Refining a nanobody against a bacterial peroxiredoxin

The target is a bacterial thioredoxin-dependent peroxiredoxin, a type of enzyme that reduces peroxides.

Target sequence: MKKIYLLFITLFTVLFQSNAQDVAQTANDINPLLIGQNIPEVLLKTADNKEVSLIDMVKKQPTVIVFYRGGWCPYCNKQLSGLGKISADLVEMGYQILAISPDKPENLQVTFEKHKMTYTLLSDSKMDAARKFGIAFQVDDATLEKYKSYNIDLVDASGNSHNQLPVPSVFFVDKTGEIKFEYVNPDYSVRISDSLLMSAAKSLLEEN

Its site combines a stretch containing Trp72, Pro74, Tyr75 and Lys78 with a helix bearing Val110 and Lys114 and a segment running from Ser149 to Ile152. The binder is a 112-residue nanobody that meets this surface with its three CDR loops and part of its framework.

Starting nanobody: EVQLVESGGGLVQAGGSLRLSCVASGITKKMINMAWYRQPPGNERDWVATIMGEITDYADSVKGRFTVSRDNAKNTLYLQMNSLEPEDTATYYCWDNSSKIWGQGTLVTVSS

Predicted complex (target, then binder):
Amino acid sequence: MKKIYLLFITLFTVLFQSNAQDVAQTANDINPLLIGQNIPEVLLKTADNKEVSLIDMVKKQPTVIVFYRGGWCPYCNKQLSGLGKISADLVEMGYQILAISPDKPENLQVTFEKHKMTYTLLSDSKMDAARKFGIAFQVDDATLEKYKSYNIDLVDASGNSHNQLPVPSVFFVDKTGEIKFEYVNPDYSVRISDSLLMSAAKSLLEEN
Amino acid sequence: EVQLVESGGGLVQAGGSLRLSCVASGITKKMINMAWYRQPPGNERDWVATIMGEITDYADSVKGRFTVSRDNAKNTLYLQMNSLEPEDTATYYCWDNSSKIWGQGTLVTVSS
């Protein structure tokens, strides 16, 4: 009787720990995928609401995946503007660039209209990609209240009630789906520099 | 209906200064999350500066030269542009994130 009880307790704790690690309590508690791991299968939406497979897109060419918080975020708009300026160079090197956020597809059209860009915007409105990459966290009530004072409504931005965000991240992924480089910073005000991103891009091509 | 009207553009010599204004009219919930964009002739629209509450941020090409500010009493967004360079020549647009509305733009021409 005691042995069966210990087995049930152990199984129960493993199941709960697995579920709890899909969405971190804070940005600092995330557990991102690592270099050498393969990206997961995930379905995303284009700005015109068409479903696409991340794995199918990645298999076509080496890929730079950029996770950002949304078009409402000033630090993300700065990053997306900078990315727009170097994207032609990355494309000439043979990369495609996928910028992924929890914004609903309609809001991606707004972001594209703010400036035309040569990289692809994808909607992860349900946070499936961010959770599977291990970079999703739950936004706390104090921060949600602060966002309300800025006229930011995460439920409206995503079209979903989760109130979750990705930690801003960059992943370089080869055509097999293997992660070759990553930059993950829980401080959402800091993004990878253009020079570091270009250096990573160049170095990875030289390794082949 | 929210409308944004930019003004203050014009012709200026390199090294000069201009102050752009963006006046909001209509029904609005405070213009708390606003930005400036610019479109150089024959090019795409680029982000210039953002103000969200007390947070401001700038494109690297304008940081230290441009300052975004807001006067809530006047429903006006400003862009103070100092040390202007020919590369700053563009039509400047204000953007309100809450209403998702663009202004019609104001042309800034910086001569050598």
């Amino acid at each position: 009787m005691k042995k069966i009880y210990l087995l049930f307790i152990t199984l129960f704790t493993v199941l709960f720990q697995s579920n709890a690690q899909d969405v971190a309590q804070t940005a600092n508690d995330i557990n991102p995928l690592l270099i050498g791991q393969n990206i997961p299968e995930v379905l995303l939406k284009t700005a015109d609401n068409k479903e696409v497979s991340l794995i199918d897109m990645v298999k076509k060419q080496p890929t730079v995946i950029v996770f950002y918080r949304g078009g409402w975020c000033p630090y993300c708009n700065k990053q997306l503007s900078g990315l727009g300026k170097i994207s032609a160079d990355l494309v000439e090197m043979g990369y495609q660039i996928l910028a992924i956020s929890p914004d609903k597809p309609e809001n991606l059209q707004v972001t594209f209209e703010k400036h035309k860009m040569t990289y692809t915007l994808l909607s992860d409105s349900k946070m499936d990609a961010a959770r599977k990459f291990g970079i999703a966290f739950q936004v706390d009530d104090a921060t949600l209240e602060k966002y309300k004072s800025y006229n930011i409504d995460l439920v409206d931005a995503s079209g979903n009630s989760h109130n979750q965000l990705p930690v801003p991240s960059v992943f370089f992924v080869d055509k097999t789906g293997e992660i070759k480089f990553e930059y993950v910073n829980p401080d959402y005000s800091v993004r990878i520099s253009d020079s570091l991103l270009m250096s990573a891009a160049k170095s990875l091509l030289e390794e082949n | 209906e929210v409308q944004l009207v930019e003004s203050g553009g014009g012709l200026v010599q390199a090294g000069g200064s201009l102050r752009l204004s963006c006046v909001a009219s209509g029904i609005t919930k405070k213009m708390i999350n606003m930005a400036w964009y610019r479109q150089p002739p024959g090019n795409e629209r680029d982000w210039v500066a953002t103000i969200m509450g007390e947070i401001t941020d700038y494109a690297d090409s304008v940081k230290g030269r441009f300052t975004v500010s807001r006067d809530n009493a006047k429903n006006t967004l400003y862009l103070q542009m100092n040390s202007l360079e020919p590369e700053d020549t563009a039509t400047y647009y204000c953007w309100d994130n809450s209403s998702k509305i663009w202004g019609q733009g104001t042309l800034v021409t910086v001569s050598s």

Residues are numbered sequentially along each chain, without an antibody numbering scheme. All structures and binding outcomes here are predictions, with no experimental measurements behind them. Each design adds mutations to the parent sequence, the best nanobody so far, and is compared with it.

1. I55L, in CDR2, is predicted to be tolerated, with no real change in rank. Ile55 rests against the target's Tyr75, and leucine reaches Pro74 as well. Both side chains suit this nonpolar patch, but the added contact brings no clear benefit, and the parent sequence stays.

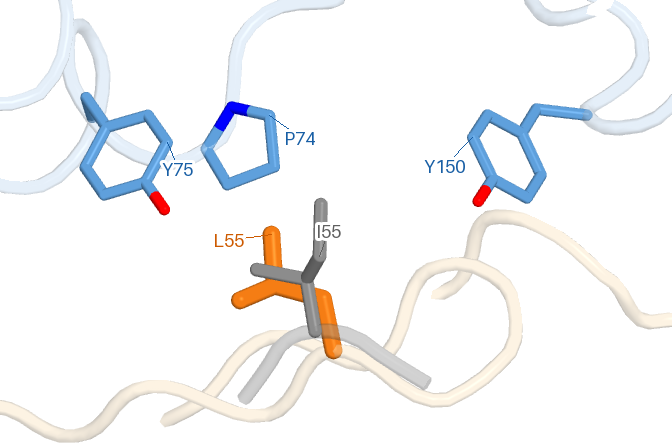
I55L near the target's Pro74, Tyr75 and Tyr150, with the old side chain in gray, the new one in orange and target residues in blue. Here and below, any dashes link polar atoms that lie close in one sampled model; the text goes by what most predictions agree on, which may be fewer bonds.

2. N97I, in CDR3, is expected to hurt. Asn97 only grazes the target's Gly71, Trp72 and Lys114. Isoleucine settles against Trp72, but hydrogen bonds from the binder's Tyr58 backbone to Lys78 and from its Ser98 to Asn151 disappear. The new nonpolar contact apparently does not repay those losses, so Asn97 remains.

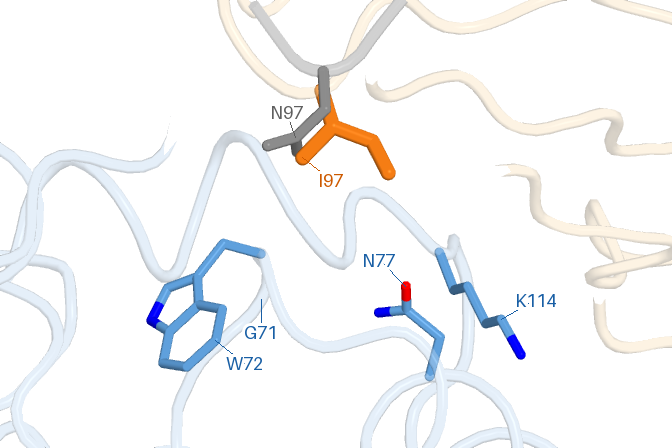
N97I beside the target's Gly71, Trp72, Asn77 and Lys114.

3. N33K+G53Q+N97S ranks far worse and is dropped. In the parent sequence, Asn33 of CDR1 hydrogen-bonds to the backbone of the target's Trp72, while Gly53 of CDR2 and Asn97 sit at the margins of contact. The variant cannot be placed reliably on the target. Losing the Asn33 bond or crowding position 53 could be responsible, but the three effects cannot be separated.

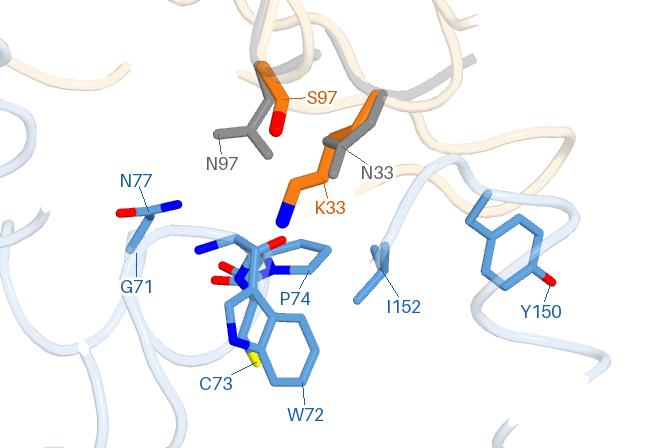
N33K and N97S, overlaid on the parent's pose, near the target's Gly71, Trp72, Pro74 and Asn77.

4. D57R, in CDR2, is predicted to be highly damaging. Asp57 lies against the target's Lys78 and forms a salt bridge with it. With arginine, no dependable binding arrangement emerges, plausibly because a long, positive side chain now faces a positive lysine. The mutation is discarded.

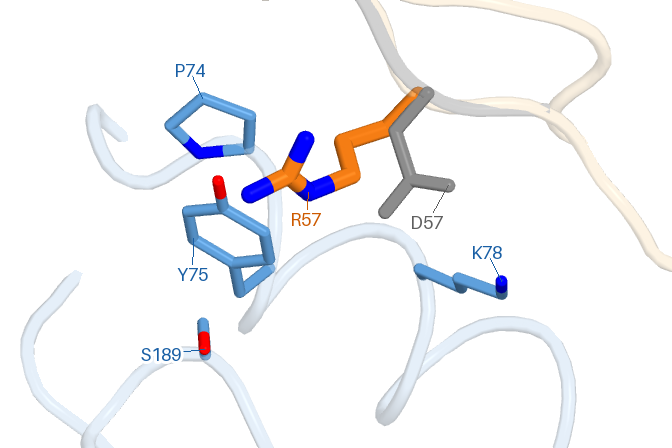
D57R, overlaid on the parent's pose, near the target's Pro74, Tyr75 and Lys78.

5. K30G, in CDR1, ranks about level with the parent sequence and is not adopted. Lys30 hydrogen-bonds to the target's Asn151 through its backbone, whereas glycine only skims that residue. The binder's Asn33 also loses its bond to Trp72. Neither bond seems essential in this setting.

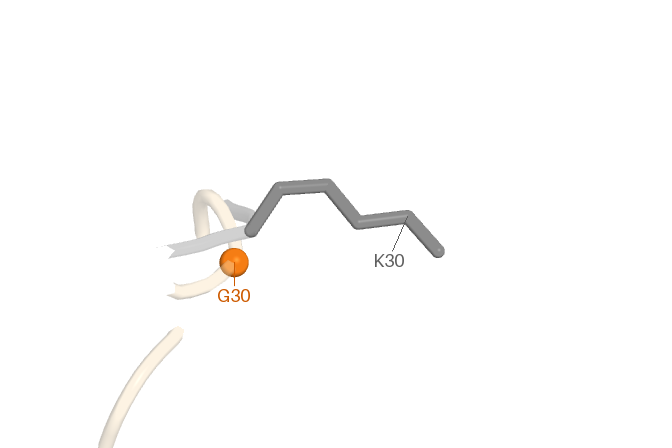
K30G, with no target residue close enough to be drawn.

6. With Y58I, in CDR2, the nanobody is expected to be a weaker binder. The backbone of Tyr58 hydrogen-bonds to the target's Lys78, and isoleucine leaves only a faint contact. Because the bond belongs to the main chain, the effect is probably indirect, perhaps a shift in the local backbone. Tyr58 is retained.

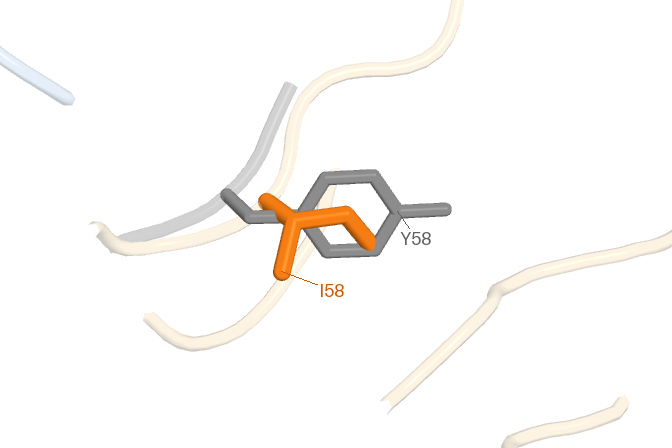
Y58I, with no target residue near enough to appear.

7. M52V, also in CDR2, is predicted to bind worse. Met52 nestles among the target's Pro74, Tyr150 and Ile152. The shorter valine no longer reaches Ile152, and the binder's Tyr58 loses its bond to Lys78. Being hydrophobic seems insufficient here without the right reach, so methionine stays.

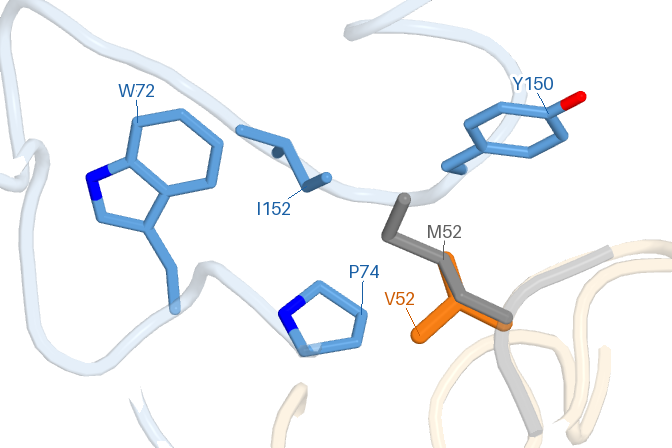
M52V among the target's Trp72, Pro74, Tyr150 and Ile152.

8. K29N+I55L+N97Q ranks better and becomes the parent sequence. In CDR1, Asn29 brushes the target's Asn151 just as lysine does, and Leu55 again touches both Pro74 and Tyr75. Gln97, one carbon longer than asparagine, lies against Trp72 and hydrogen-bonds to Lys114. The binder's Lys100 gains a bond to Asn107, while its Asn33 loses the one to Trp72. Since I55L alone is neutral, Gln97 is a plausible contributor, but this design cannot assign the credit.

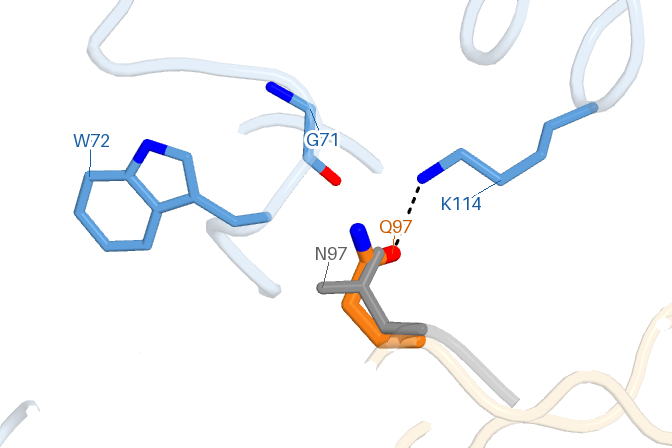
N97Q beside the target's Gly71, Trp72 and Lys114.

9. M52W is expected to hurt badly. In this parent sequence, Met52 contacts the target's Pro74 and Tyr150. Tryptophan adds Tyr75, Tyr147 and Ile152, but the binder's Leu55 comes away from Pro74. The rigid ring may crowd its neighbors, a reminder that touching more residues need not mean fitting well. Met52 is kept.

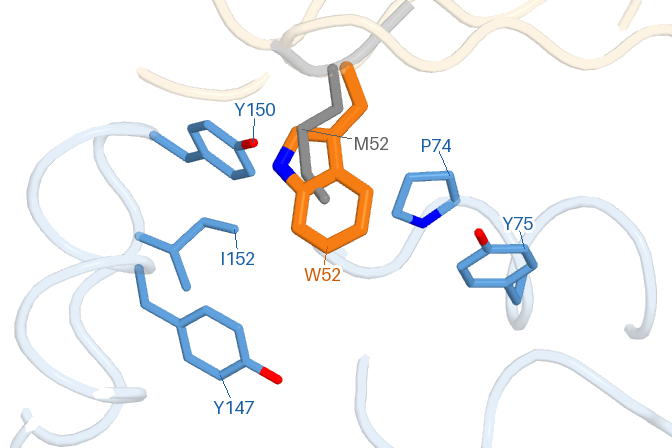
M52W among the target's Pro74, Tyr75, Tyr147, Tyr150 and Ile152.

10. Q97V ranks worse and is set aside. Valine preserves the contact with the target's Trp72 but cannot hydrogen-bond to Lys114. The binder's Tyr37 and Trp95 also lose touch with Lys114, and Ser98 loses its bond to Asn151, although Lys100 now leans on Asn107. Together with N97I, this suggests that a branched, nonpolar side chain serves this position poorly.

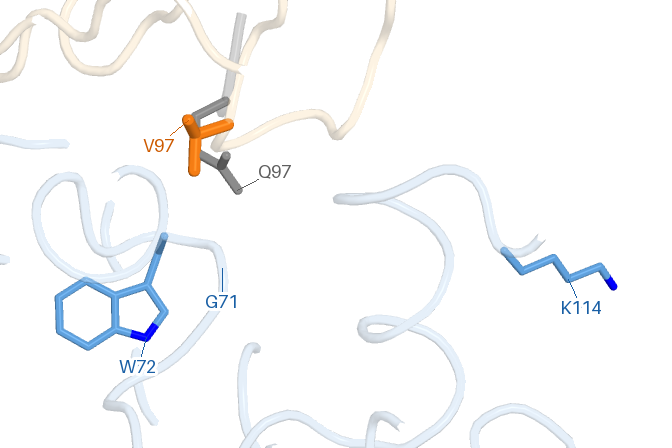
Q97V beside the target's Gly71, Trp72 and Lys114.

11. I32F, in CDR1, is predicted to bind much worse. Ile32 sits against the target's Tyr150, and with phenylalanine the model finds no trustworthy placement for the nanobody. There may be too little room for an aromatic ring. The parent sequence is unchanged.

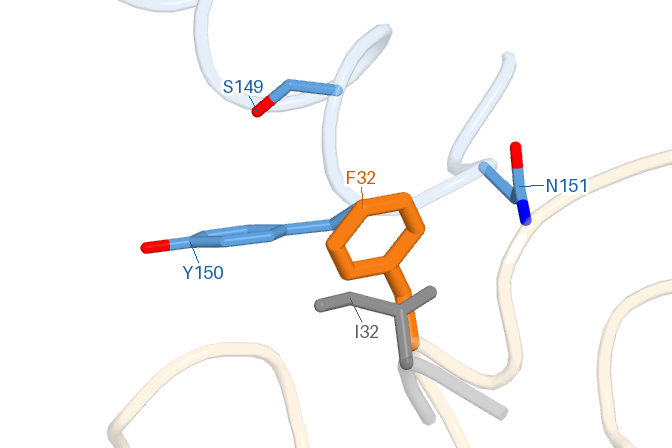
I32F near the target's Ser149, Tyr150 and Asn151.

12. I32G is predicted to be advantageous and is carried forward. Glycine gives up most of isoleucine's contact with the target's Tyr150, but its neighbors compensate. The binder's Met31 now meets Tyr150, and Asn29 lies against Asn151 and hydrogen-bonds to the Ser149 backbone. Elsewhere, Asp57 fits less closely against Lys78, and Lys100 loses its bond to Asn107. Removing the side chain probably lets CDR1 settle more favorably, consistent with the poor result for phenylalanine.

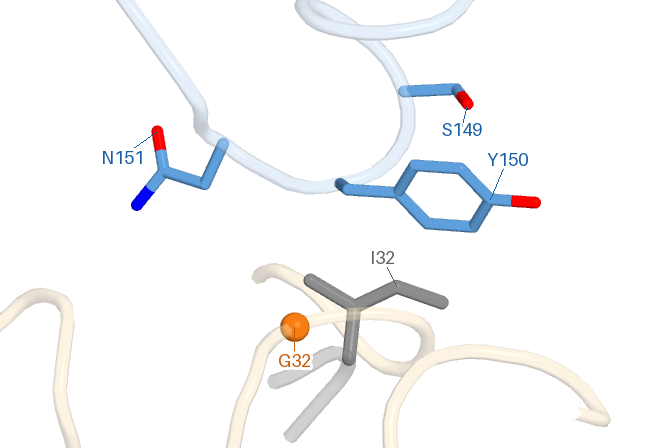
I32G near the target's Ser149, Tyr150 and Asn151.

13. M52F ranks far worse, so methionine stays. Both side chains contact the target's Pro74, Tyr150 and Ile152, but with phenylalanine the Asn29 bond to Ser149 and the Met31 contact with Tyr150 vanish. The binder's Asp57 regains its close fit against Lys78, evidently without making up the difference. Valine, tryptophan and phenylalanine together suggest that this spot favors a long, slim, flexible side chain.

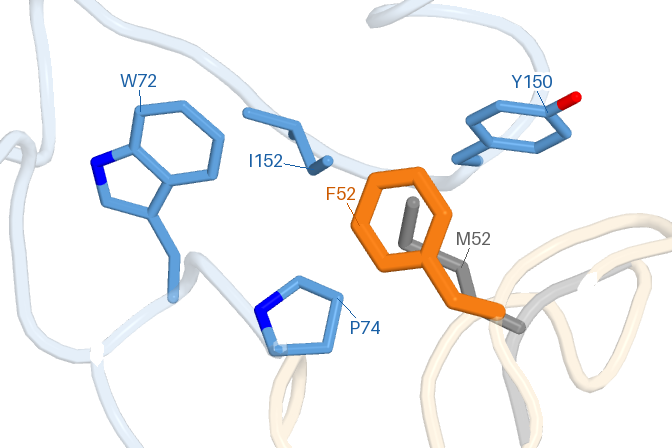
M52F among the target's Trp72, Pro74, Tyr150 and Ile152.

14. D57L is expected to make a much stronger binder and becomes the parent sequence. Leucine trades the salt bridge with the target's Lys78 for contacts with Pro74 and Tyr75, joining the binder's Leu55 on that patch. An exposed salt bridge often contributes little because water competes for both charges, so covering nonpolar surface may be worth more. The D57R result then probably reflects arginine's own unsuitability more than the missing bridge.

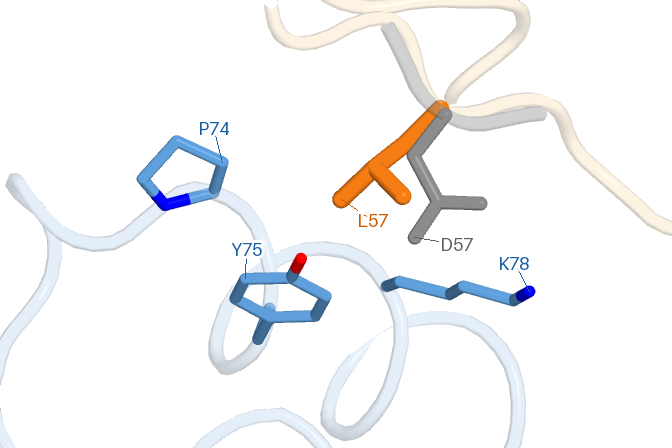
D57L near the target's Pro74, Tyr75 and Lys78.

15. Q97R is predicted to be severely damaging and is not kept. Arginine contacts the target's Gly71 and Trp72 and hydrogen-bonds to the Gly71 backbone, while the binder's Asn33 and Lys100 gain bonds to Asn77 and Asn107. However, glutamine's bond to Lys114 is gone, and the binder's Tyr37, Trp95 and Trp102 all lose contact with that lysine. Charge repulsion may push Lys114 away from these aromatic residues.

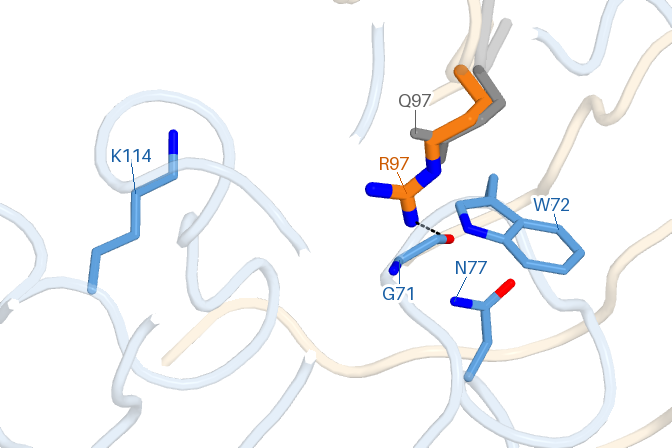
Q97R beside the target's Gly71, Trp72, Asn77 and Lys114.

16. M31E, in CDR1, is expected neither to help nor to hurt. Glutamate lies against the target's Tyr150 as methionine does, suggesting that the carbon portion of either side chain is enough. The parent sequence keeps Met31.

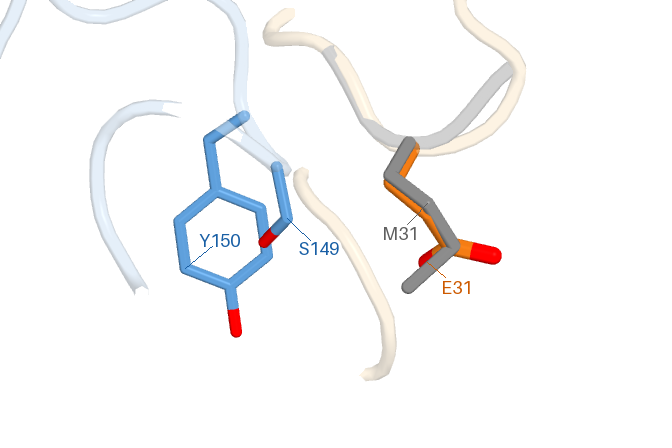
M31E near the target's Ser149 and Tyr150.

The best sequence overall is design 14, which carries K29N+I32G+I55L+D57L+N97Q. It is predicted to bind far better than the starting nanobody, and its interface is modelled with confidence.

Final nanobody: EVQLVESGGGLVQAGGSLRLSCVASGITNKMGNMAWYRQPPGNERDWVATIMGELTLYADSVKGRFTVSRDNAKNTLYLQMNSLEPEDTATYYCWDQSSKIWGQGTLVTVSS

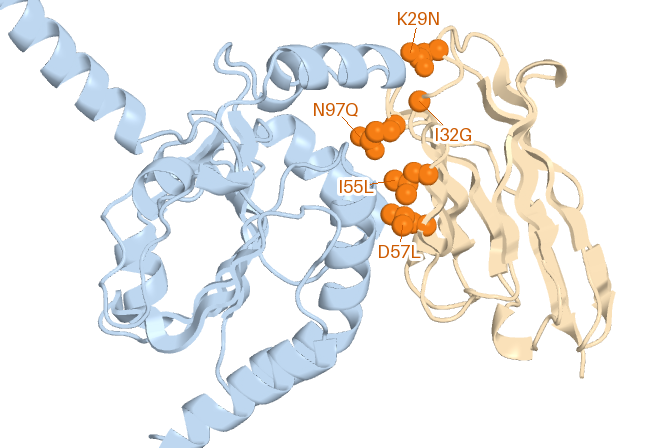
The final complex, with the target in pale blue, the binder in pale orange and side chains that differ from the start as orange spheres.

For this target, the predictions favor aliphatic coverage of Pro74 and Tyr75, with leucine at binder position 57 and leucine or isoleucine at 55. Position 52 does best with methionine, which reaches Pro74, Tyr150 and Ile152. Glycine at 32 appears to let Asn29 and Met31 engage the target's Ser149 to Asn151, and position 31 also accepts glutamate. At 97, the favored residue is the neutral, polar glutamine, which spans Trp72 and Lys114 while the binder's Tyr37, Trp95 and Trp102 flank that lysine. Tyr58 is worth keeping, and the framework's Trp47 and Asp46 provide contacts with the target's Lys78 and Lys85, although their importance is untested.

The same predictions argue against arginine at 57 or 97, where it faces target lysines, against aromatic rings at 32 or 52, and against valine at 52 or branched nonpolar residues at 97. Above all, they favor side chains that fit while preserving their neighbors' contacts.